# Mutational analysis of a nanobody–pyrophosphokinase interface

The target was 2-amino-4-hydroxy-6-hydroxymethyldihydropteridine pyrophosphokinase from Bacteroidota.

Target sequence: MHTVYIALGSNLGNRRGVMREALIQLSERVGEVVKASSLHETEPWGFNSPNMFLNACVKVITTMSPRRVLEVTQQIERDLGRLNKSENGLYEDRIIDIDILLYDDLTIDEPDLKIPHPDMYKRDFVMKPLSEIM

Starting nanobody, numbered sequentially: QVQLQESGGGLVQAGGSLRLSCAASGTTSIIYRWGWYRQAPGKEREFVAAIFSSGRTNYADSVKGRFTISRDNAKNTVYLQMNSLKPEDTAVYYCAVSAVYEETLGVYKYWGQGTQVTVSS

Computed backbone of the complex, before any changes:
């Protein structure tokens, strides 16, 4: 059994609903969600948008490898994006972001998989909710 | 809050079958995972089976092929059909659910009081 910390973010549509659905999908497809932070509302990072983000972190217990967790979380992002995608074509707003922060005490530095997440320690919208559940 | 009531335990001979039920009530949260766990005397509680909102199921290796978890959404009830029972299946069986609140991401796990299953040789 492995401990994985995952960040969730959403700034489009029913933000609370899609965050909740992401948690449910993680529980089904990745592993048991044992803790979740409160929701934190923040300004968009890295692009212009009038839409505020909701951010949270979850602690998941899994048997999956880091690579498999990445594959499944990316599938969840795509699945939820299709269900909640606006017909308006707003490419910069995010229906849901799911990012791996930590996996046990491992360090992984591969082109498409970096653990700990590269900028997590600089991001209050990650570190504040994460501190609630570590 | 969620209240869970298990039923269906009892004494059965090896090779026999039992069906456990667990009715959930009193919830304003969204239940997304229903599970069965068991604990034999002097041992740690162990996972047996789970079913999710999608209908997907997971089983412990020790029960796979013998036990089937299912649920009835209209009755808010989960079942565990236990076939080909062995003395090693003797334990207190616990129903558990995972729920998330509608307004937050608050997650909670609720447990029933347990029901005894005894498999004699």
């Amino acid at each position: 059994m492995h401990t994985v910390y995952i960040a969730l973010g959403s700034n489009l549509g029913n933000r609370r609903g899609v965050m909740r659905e992401a948690l449910i999908q993680l529980s089904e497809r990745v592993g048991e969600v044992v803790k979740a932070s409160s929701l934190h509302e923040t300004e968009p990072w890295g692009f212009n948008s009038p839409n505020m983000f909701l951010n949270a972190c979850v602690k998941v217990i899994t048997t999956m490898s880091p690579r498999r967790v990445l594959e499944v979380t990316q599938q969840i992002e795509r699945d939820l994006g299709r269900l909640n995608k606006s017909e308006n074509g707003l490419y910069e707003d995010r229906i849901i972001d799911i990012d791996i922060l930590l996996y046990d005490d491992l360090t992984i530095d591969e082109p498409d998989l970096k653990i700990p997440h590269p900028d997590m320690y600089k991001r209050d919208f990650v570190m504040k909710p994460l501190s609630e559940i570590m | 809050q969620v209240q869970l009531q298990e039923s269906g335990g009892g004494l059965v001979q090896a090779g026999g079958s039992l069906r456990l039920s667990c009715a959930a009530s009193g919830t304003t949260s969204i239940i997304y995972r229903w599970g069965w766990y068991r604990q034999a005397p002097g041992k740690e509680r162990e996972f047996v089976a789970a079913i999710f909102s999608s209908g997907r199921t997971n089983y412990a290796d020790s029960v796979k092929g013998r036990f089937t978890i299912s649920r009835d959404n209209a009755k808010n009830t989960v079942y565990l059909q236990m076939n080909s029972l062995k003395p090693e299946d003797t334990a207190v069986y616990y129903c558990a659910v995972s729920a998330v609140y509608e307004e937050t991401l608050g997650v909670y796990k609720y447990w029933g009081q347990g029901t005894q299953v005894t498999v004699s040789s």

Binding was never measured; every structure and outcome described here was computed.

## CDR2 and the target's acidic residues

The first step introduced F52L, S53L and S98R. Binder Phe52 had rested against target Glu28, while neither serine made a steady contact. With these mutations, predicted binding went up. Leu52 retained the contact, Leu53 met target Ile24 and formed a backbone hydrogen bond to Glu28, and Arg98 reached target Val34 and formed a salt bridge with Glu32. Binder Tyr32 also gained a hydrogen bond to the backbone of target Val33. Added hydrophobic contact and charge pairing plausibly contributed together. This variant became the template, the best design so far and the basis for further mutations.

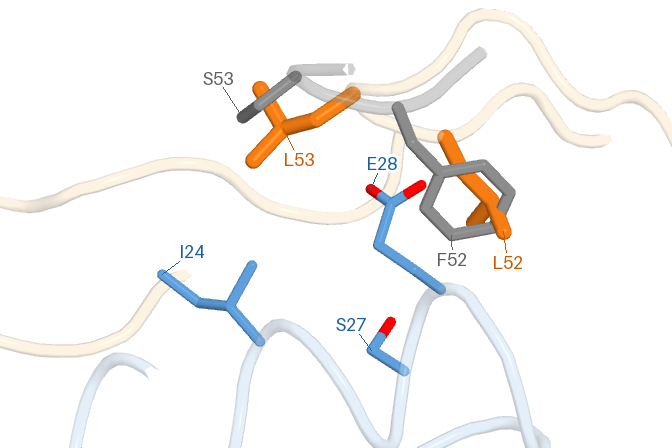
F52L and S53L near target Ile24, Ser27 and Glu28, with old side chains gray, new ones orange and target residues blue. In every panel, a dashed line is a polar contact in that particular model; the discussion ignores those that don't recur across predictions.

Step two combined R33K, A99T and Y108S. Of the original residues, only Arg33 had engaged the target, lying against Glu32 in a salt bridge. Relative to the template, the variant was predicted to bind worse. Lys33 kept the bridge but not the packing, and the other two positions stayed out of contact, suggesting that charge alone was a poor substitute.

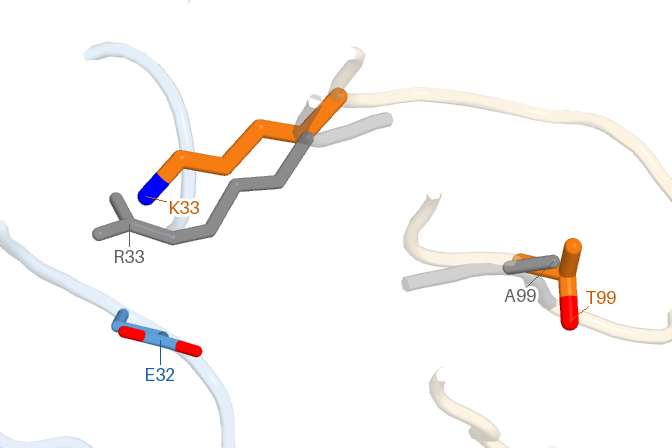
R33K and A99T, shown with target Glu32.

## CDR3 and the target helix

Y32F, L52I and L105I came next. Tyr32 had contacted target Leu23, Ser27 and Val33, Leu52 had touched target Glu28, and Leu105 had nestled among target Met19, Arg20, Leu23 and Leu39. Together, the mutations were a large setback for modelled binding. No reliable complex emerged, so the missing hydroxyl and the altered branching remained only candidate causes.

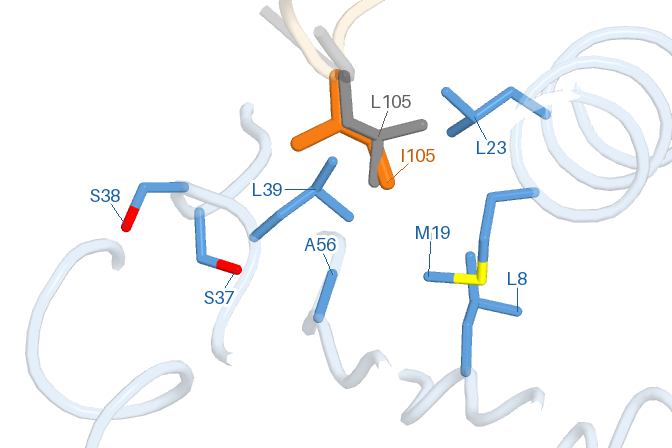
L105I among target residues including Met19, Leu23 and Leu39.

Step four made L53S, R98S and E102L. Leu53 had contacted target Ile24 and Glu28, Arg98 had met target Glu32 and Val34, and Glu102 had grazed target Arg20. The set was predicted to be highly detrimental. The binder could not be placed with confidence, perhaps because the restored serines were too short to maintain those side-chain contacts.

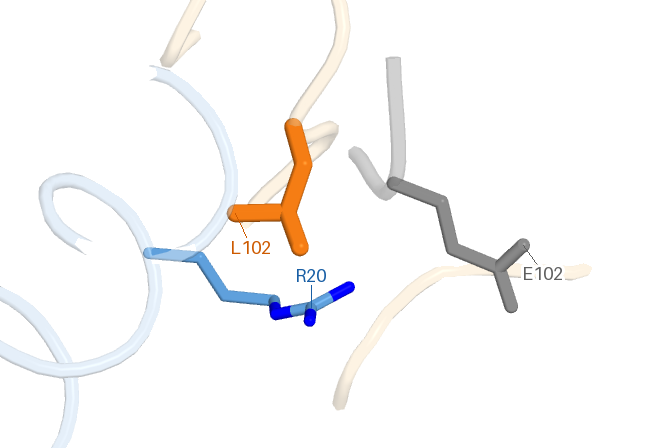
E102L beside target Arg20.

## Around binder position 53

Step five introduced I30Y, R33T and L53W. Ile30 had leaned on target Arg20 and Ile24, Arg33 on target Glu32, and Leu53 on target Ile24. According to the prediction, the variant bound far worse than the template. Trp53 preserved the leucine's contacts, but Tyr30 made only a backbone hydrogen bond to target Arg20, Thr33 disengaged, and Tyr32 lost target Val33. The bulkier rings may have displaced the loops.

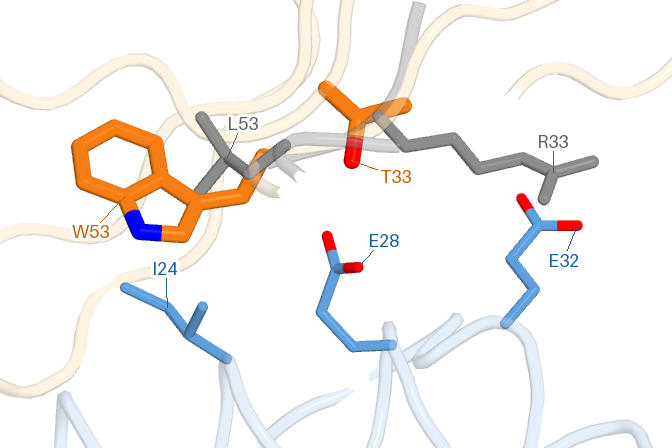
L53W and R33T with target Ile24, Glu28 and Glu32.

R33K, L53K and E102R then replaced side chains adjoining target Glu32, Ile24 and Arg20, respectively. Computed binding fell sharply. Lys33 made no steady contact, Lys53 and Arg102 offered only backbone hydrogen bonds to target Glu28 and Arg20, and Tyr32 again lost target Val33. Positive charge probably suited neither the nonpolar Ile24 nor the like-charged Arg20 of the target.

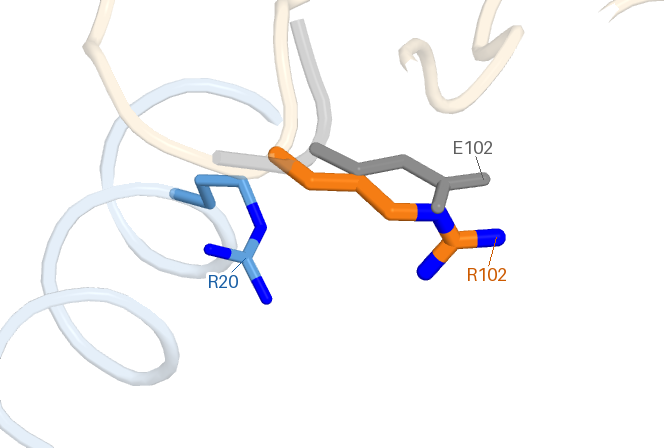
E102R beside target Arg20.

Step seven comprised I30P, L53F and R56E. Ile30 and Leu53 had both touched target Ile24, and Arg56 had hydrogen-bonded to the backbone of target Glu28. Relative to the template, much poorer binding was expected. No dependable arrangement was found, although glutamate's side chain could not have donated that bond and might have been repelled by this acidic site.

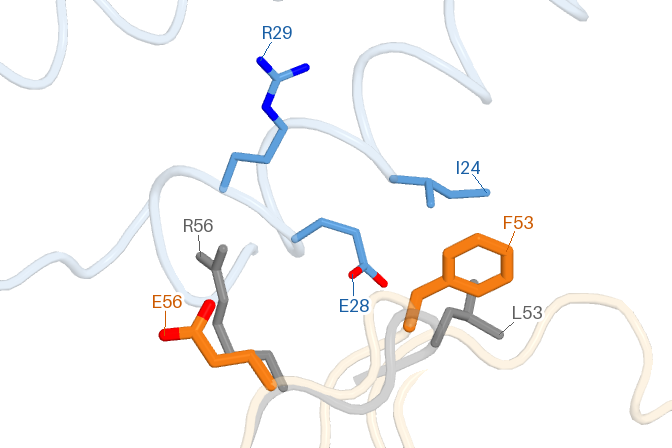
L53F and R56E, superimposed on the template complex, near target Ile24, Glu28 and Arg29.

## CDR1 and the target strand

Step eight paired Y32I with R33K, replacing the binder's hydrogen-bond donor to target Val33 and one of its partners for target Glu32. The pair was a major setback for predicted binding. Lys33 held the salt bridge, but Ile32 merely brushed the target helix, where binder Ile30 and Val100 also lost contacts. Isoleucine seemed too short to span helix and strand as tyrosine had.

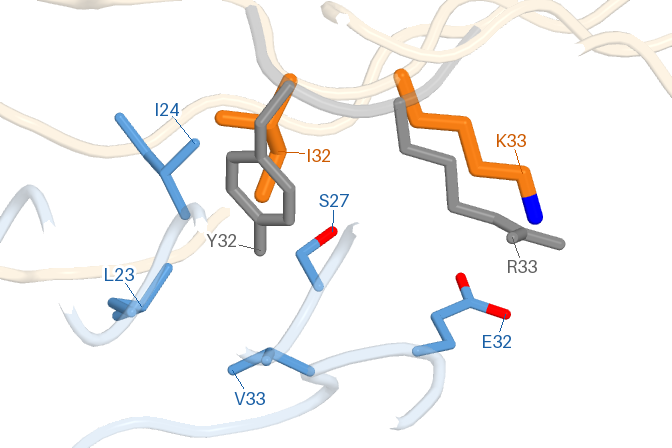
Y32I and R33K with target Leu23, Ile24, Ser27, Glu32 and Val33.

Y32P, L52R and L105G followed. Tyr32 and Leu105 had shared target Leu23, while Leu52 had lain against target Glu28. Applied to the template, the combination was predicted to be severely detrimental. It yielded no trustworthy complex, plausibly because proline and glycine removed much of the binder's contact surface.

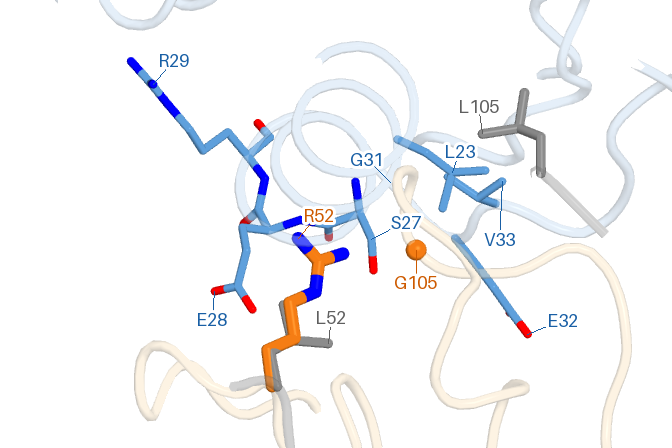
L105G and L52R, superimposed on the template complex, with target residues including Leu23, Ser27 and Glu28.

Step ten made R33M and Y101V. Arg33 had paired with target Glu32, whereas Tyr101 had no regular partner. According to the prediction, the variant bound about as well as the template, which was retained. Met33 still lay against target Glu32, and Val101 stayed free. Packing by a long side chain therefore appeared to matter more at position 33 than charge.

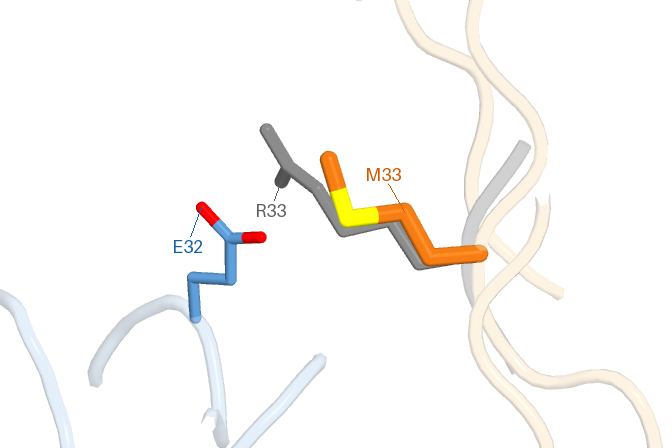
R33M beside target Glu32.

R33K and R98V next changed both arginines that formed salt bridges with target Glu32; Arg98 had also touched target Val34. With these mutations, modelled binding dropped steeply, and the binder's placement became uncertain. Valine lacked the reach and charge of Arg98, a likely cost that could not be separated from that of R33K.

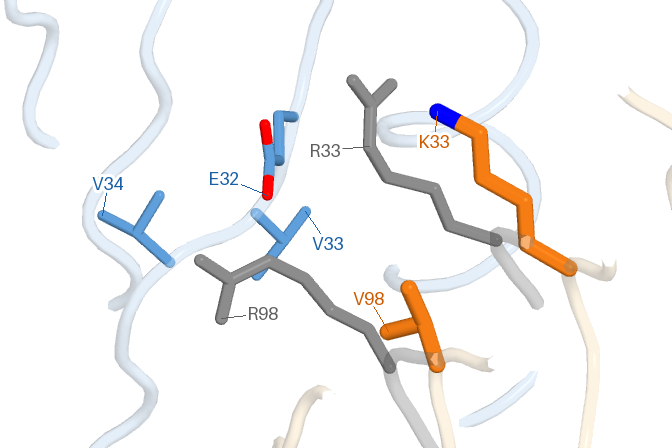
R98V and R33K with target Glu32, Val33 and Val34.

Step twelve introduced Y32S and R33N where the binder had gripped target Val33 and Glu32. Compared with the template, the variant was expected to bind far worse. Its contacts could not be assigned reliably, but two short polar side chains would probably have struggled to reach the strand.

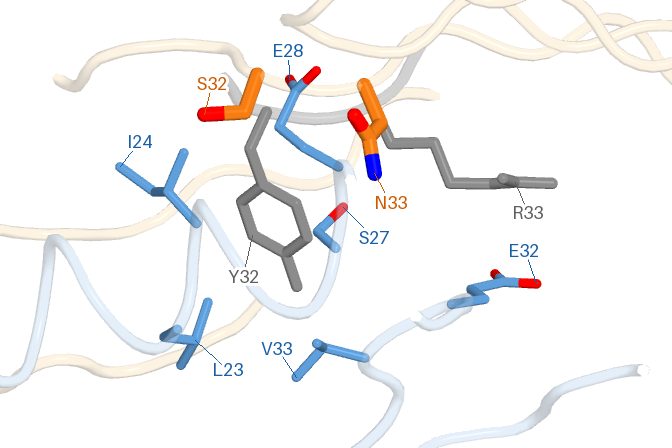
Y32S and R33N, superimposed on the template complex, near target Leu23, Ser27, Glu32 and Val33.

Step thirteen combined I30P, Y32L and S54Y. Ile30 had covered target Arg20 and Ile24, while Tyr32 and Ser54 had hydrogen-bonded to target Val33 and Glu28, respectively. The result was a large setback for computed binding. Tyr54 gained a hydrogen bond to target Glu21 and rested on Ile24 and Glu28. However, Pro30 only skimmed target Arg20, Leu32 reached just target Leu23 and Ile24, and binder Val100 lost helix contacts. These losses apparently outweighed the additions.

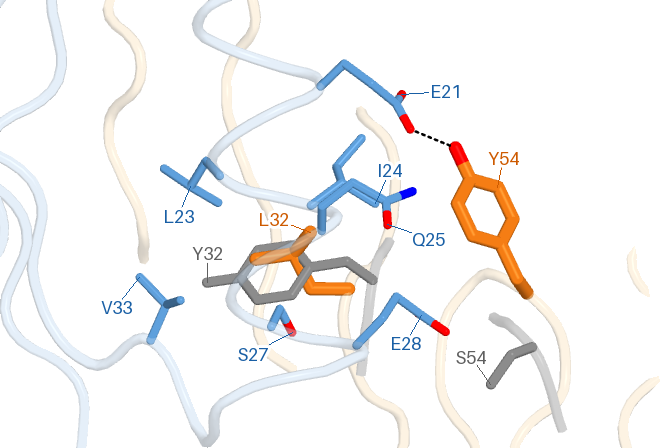
Y32L and S54Y with target residues including Glu21, Leu23, Ile24, Glu28 and Val33.

## The rim of the interface

Step fourteen made T28N and K109L. Binder Thr28 had made no steady contact, and Lys109 had only grazed target Glu32. The pair was predicted to be beneficial, and the variant became the new template. Neither Asn28 nor Leu109 engaged the target consistently, so the contacts did not explain the gain.

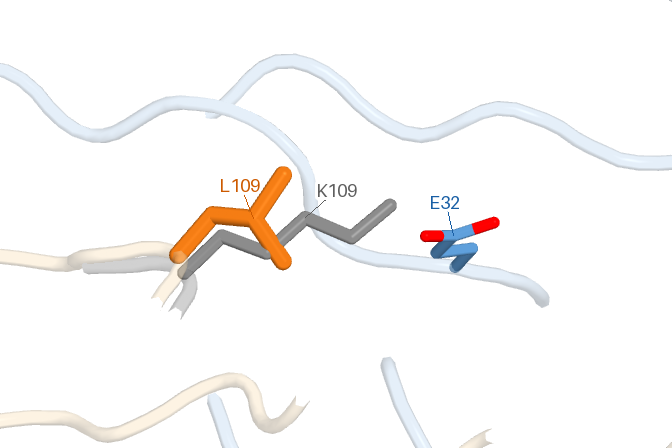
K109L, shown with target Glu32.

## Between helix and strand

Y32I and R33K were then repeated on this template, in which Tyr32 and Arg33 still held target Val33 and Glu32. According to the prediction, the variant bound worse. Ile32 touched only target Ile24, Lys33 kept its salt bridge, and binder Ile30 lost its helix contacts. Binder Arg98 and Val107 picked up target Val33, and Glu102 gained a backbone hydrogen bond to target Arg20, seemingly without compensating.

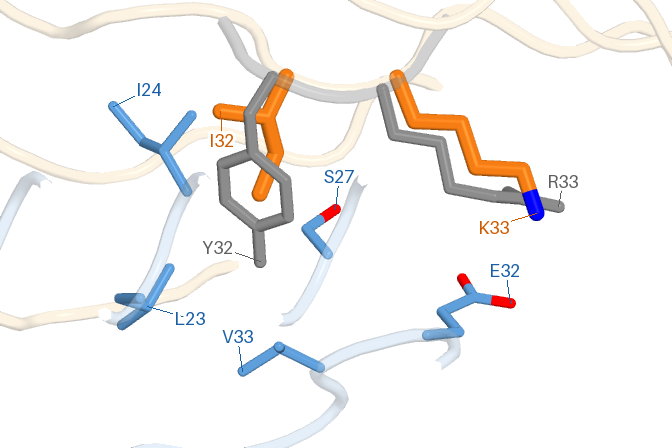
Y32I and R33K near target Leu23, Ile24, Ser27, Glu32 and Val33.

Step sixteen paired Y32F with E103I. Tyr32 had spanned target Leu23, Ser27 and Val33, and the backbone of Glu103 had hydrogen-bonded to target Arg16. With both mutations, predicted binding went down. Ile103 preserved its bond, whereas Phe32 kept target Leu23 and Ser27 but lost Val33, and binder Ile30 and Val100 slipped off target Ile24. This pointed to the tyrosine hydroxyl, although E103I may have contributed.

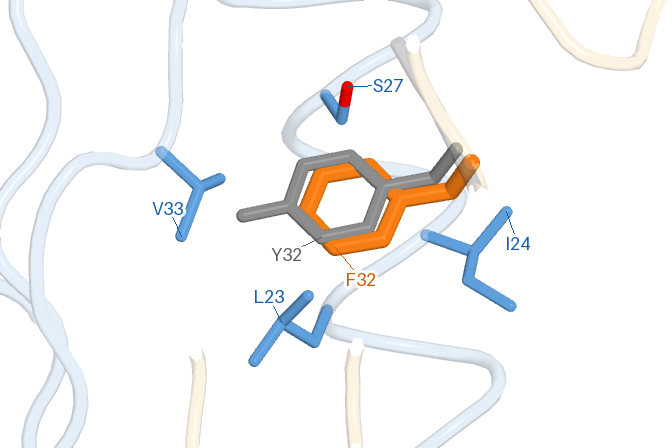
Y32F with target Leu23, Ile24, Ser27 and Val33.

## The interface as a whole

The best design carried T28N, F52L, S53L, S98R and K109L. It was predicted to bind far better than the starting nanobody, through a confidently modelled interface.

Final sequence: QVQLQESGGGLVQAGGSLRLSCAASGTNSIIYRWGWYRQAPGKEREFVAAILLSGRTNYADSVKGRFTISRDNAKNTVYLQMNSLKPEDTAVYYCAVRAVYEETLGVYLYWGQGTQVTVSS

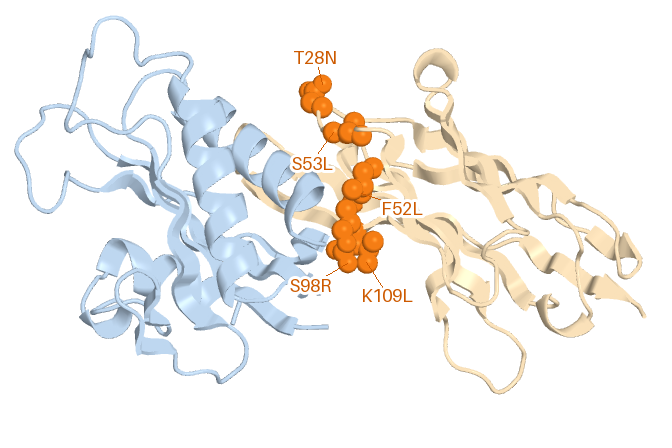
The final complex, with the target pale blue, the binder pale orange and the mutated side chains as orange spheres.

The predictions favored a binder that covered the target helix around Arg20, Leu23 and Ile24 with aliphatic side chains, supplied by Ile30, Leu53, Val100, Leu105 and Val107. At target Glu28, the preferred design offered Leu52 and hydrogen bonds from Ser54, Arg56 and the Leu53 backbone. Near the start of the helix, its Glu102 formed a salt bridge with target Arg20 in the final model, and its Glu103 backbone bonded to target Arg16.

At the strand, the predictions favored tyrosine at binder position 32, with its ring against the helix and its hydroxyl reaching the backbone of target Val33. They also favored arginine at 98 and a long side chain at 33, arginine or methionine, facing target Glu32. Because mutations always came in groups, these assignments remained inferences. The changes to avoid, as far as the models indicated, were replacing Tyr32 or Leu105, shortening Arg98, exchanging Ile30 or Leu53 for aromatic, polar or proline residues, and placing like charges opposite target Arg20 or Glu28.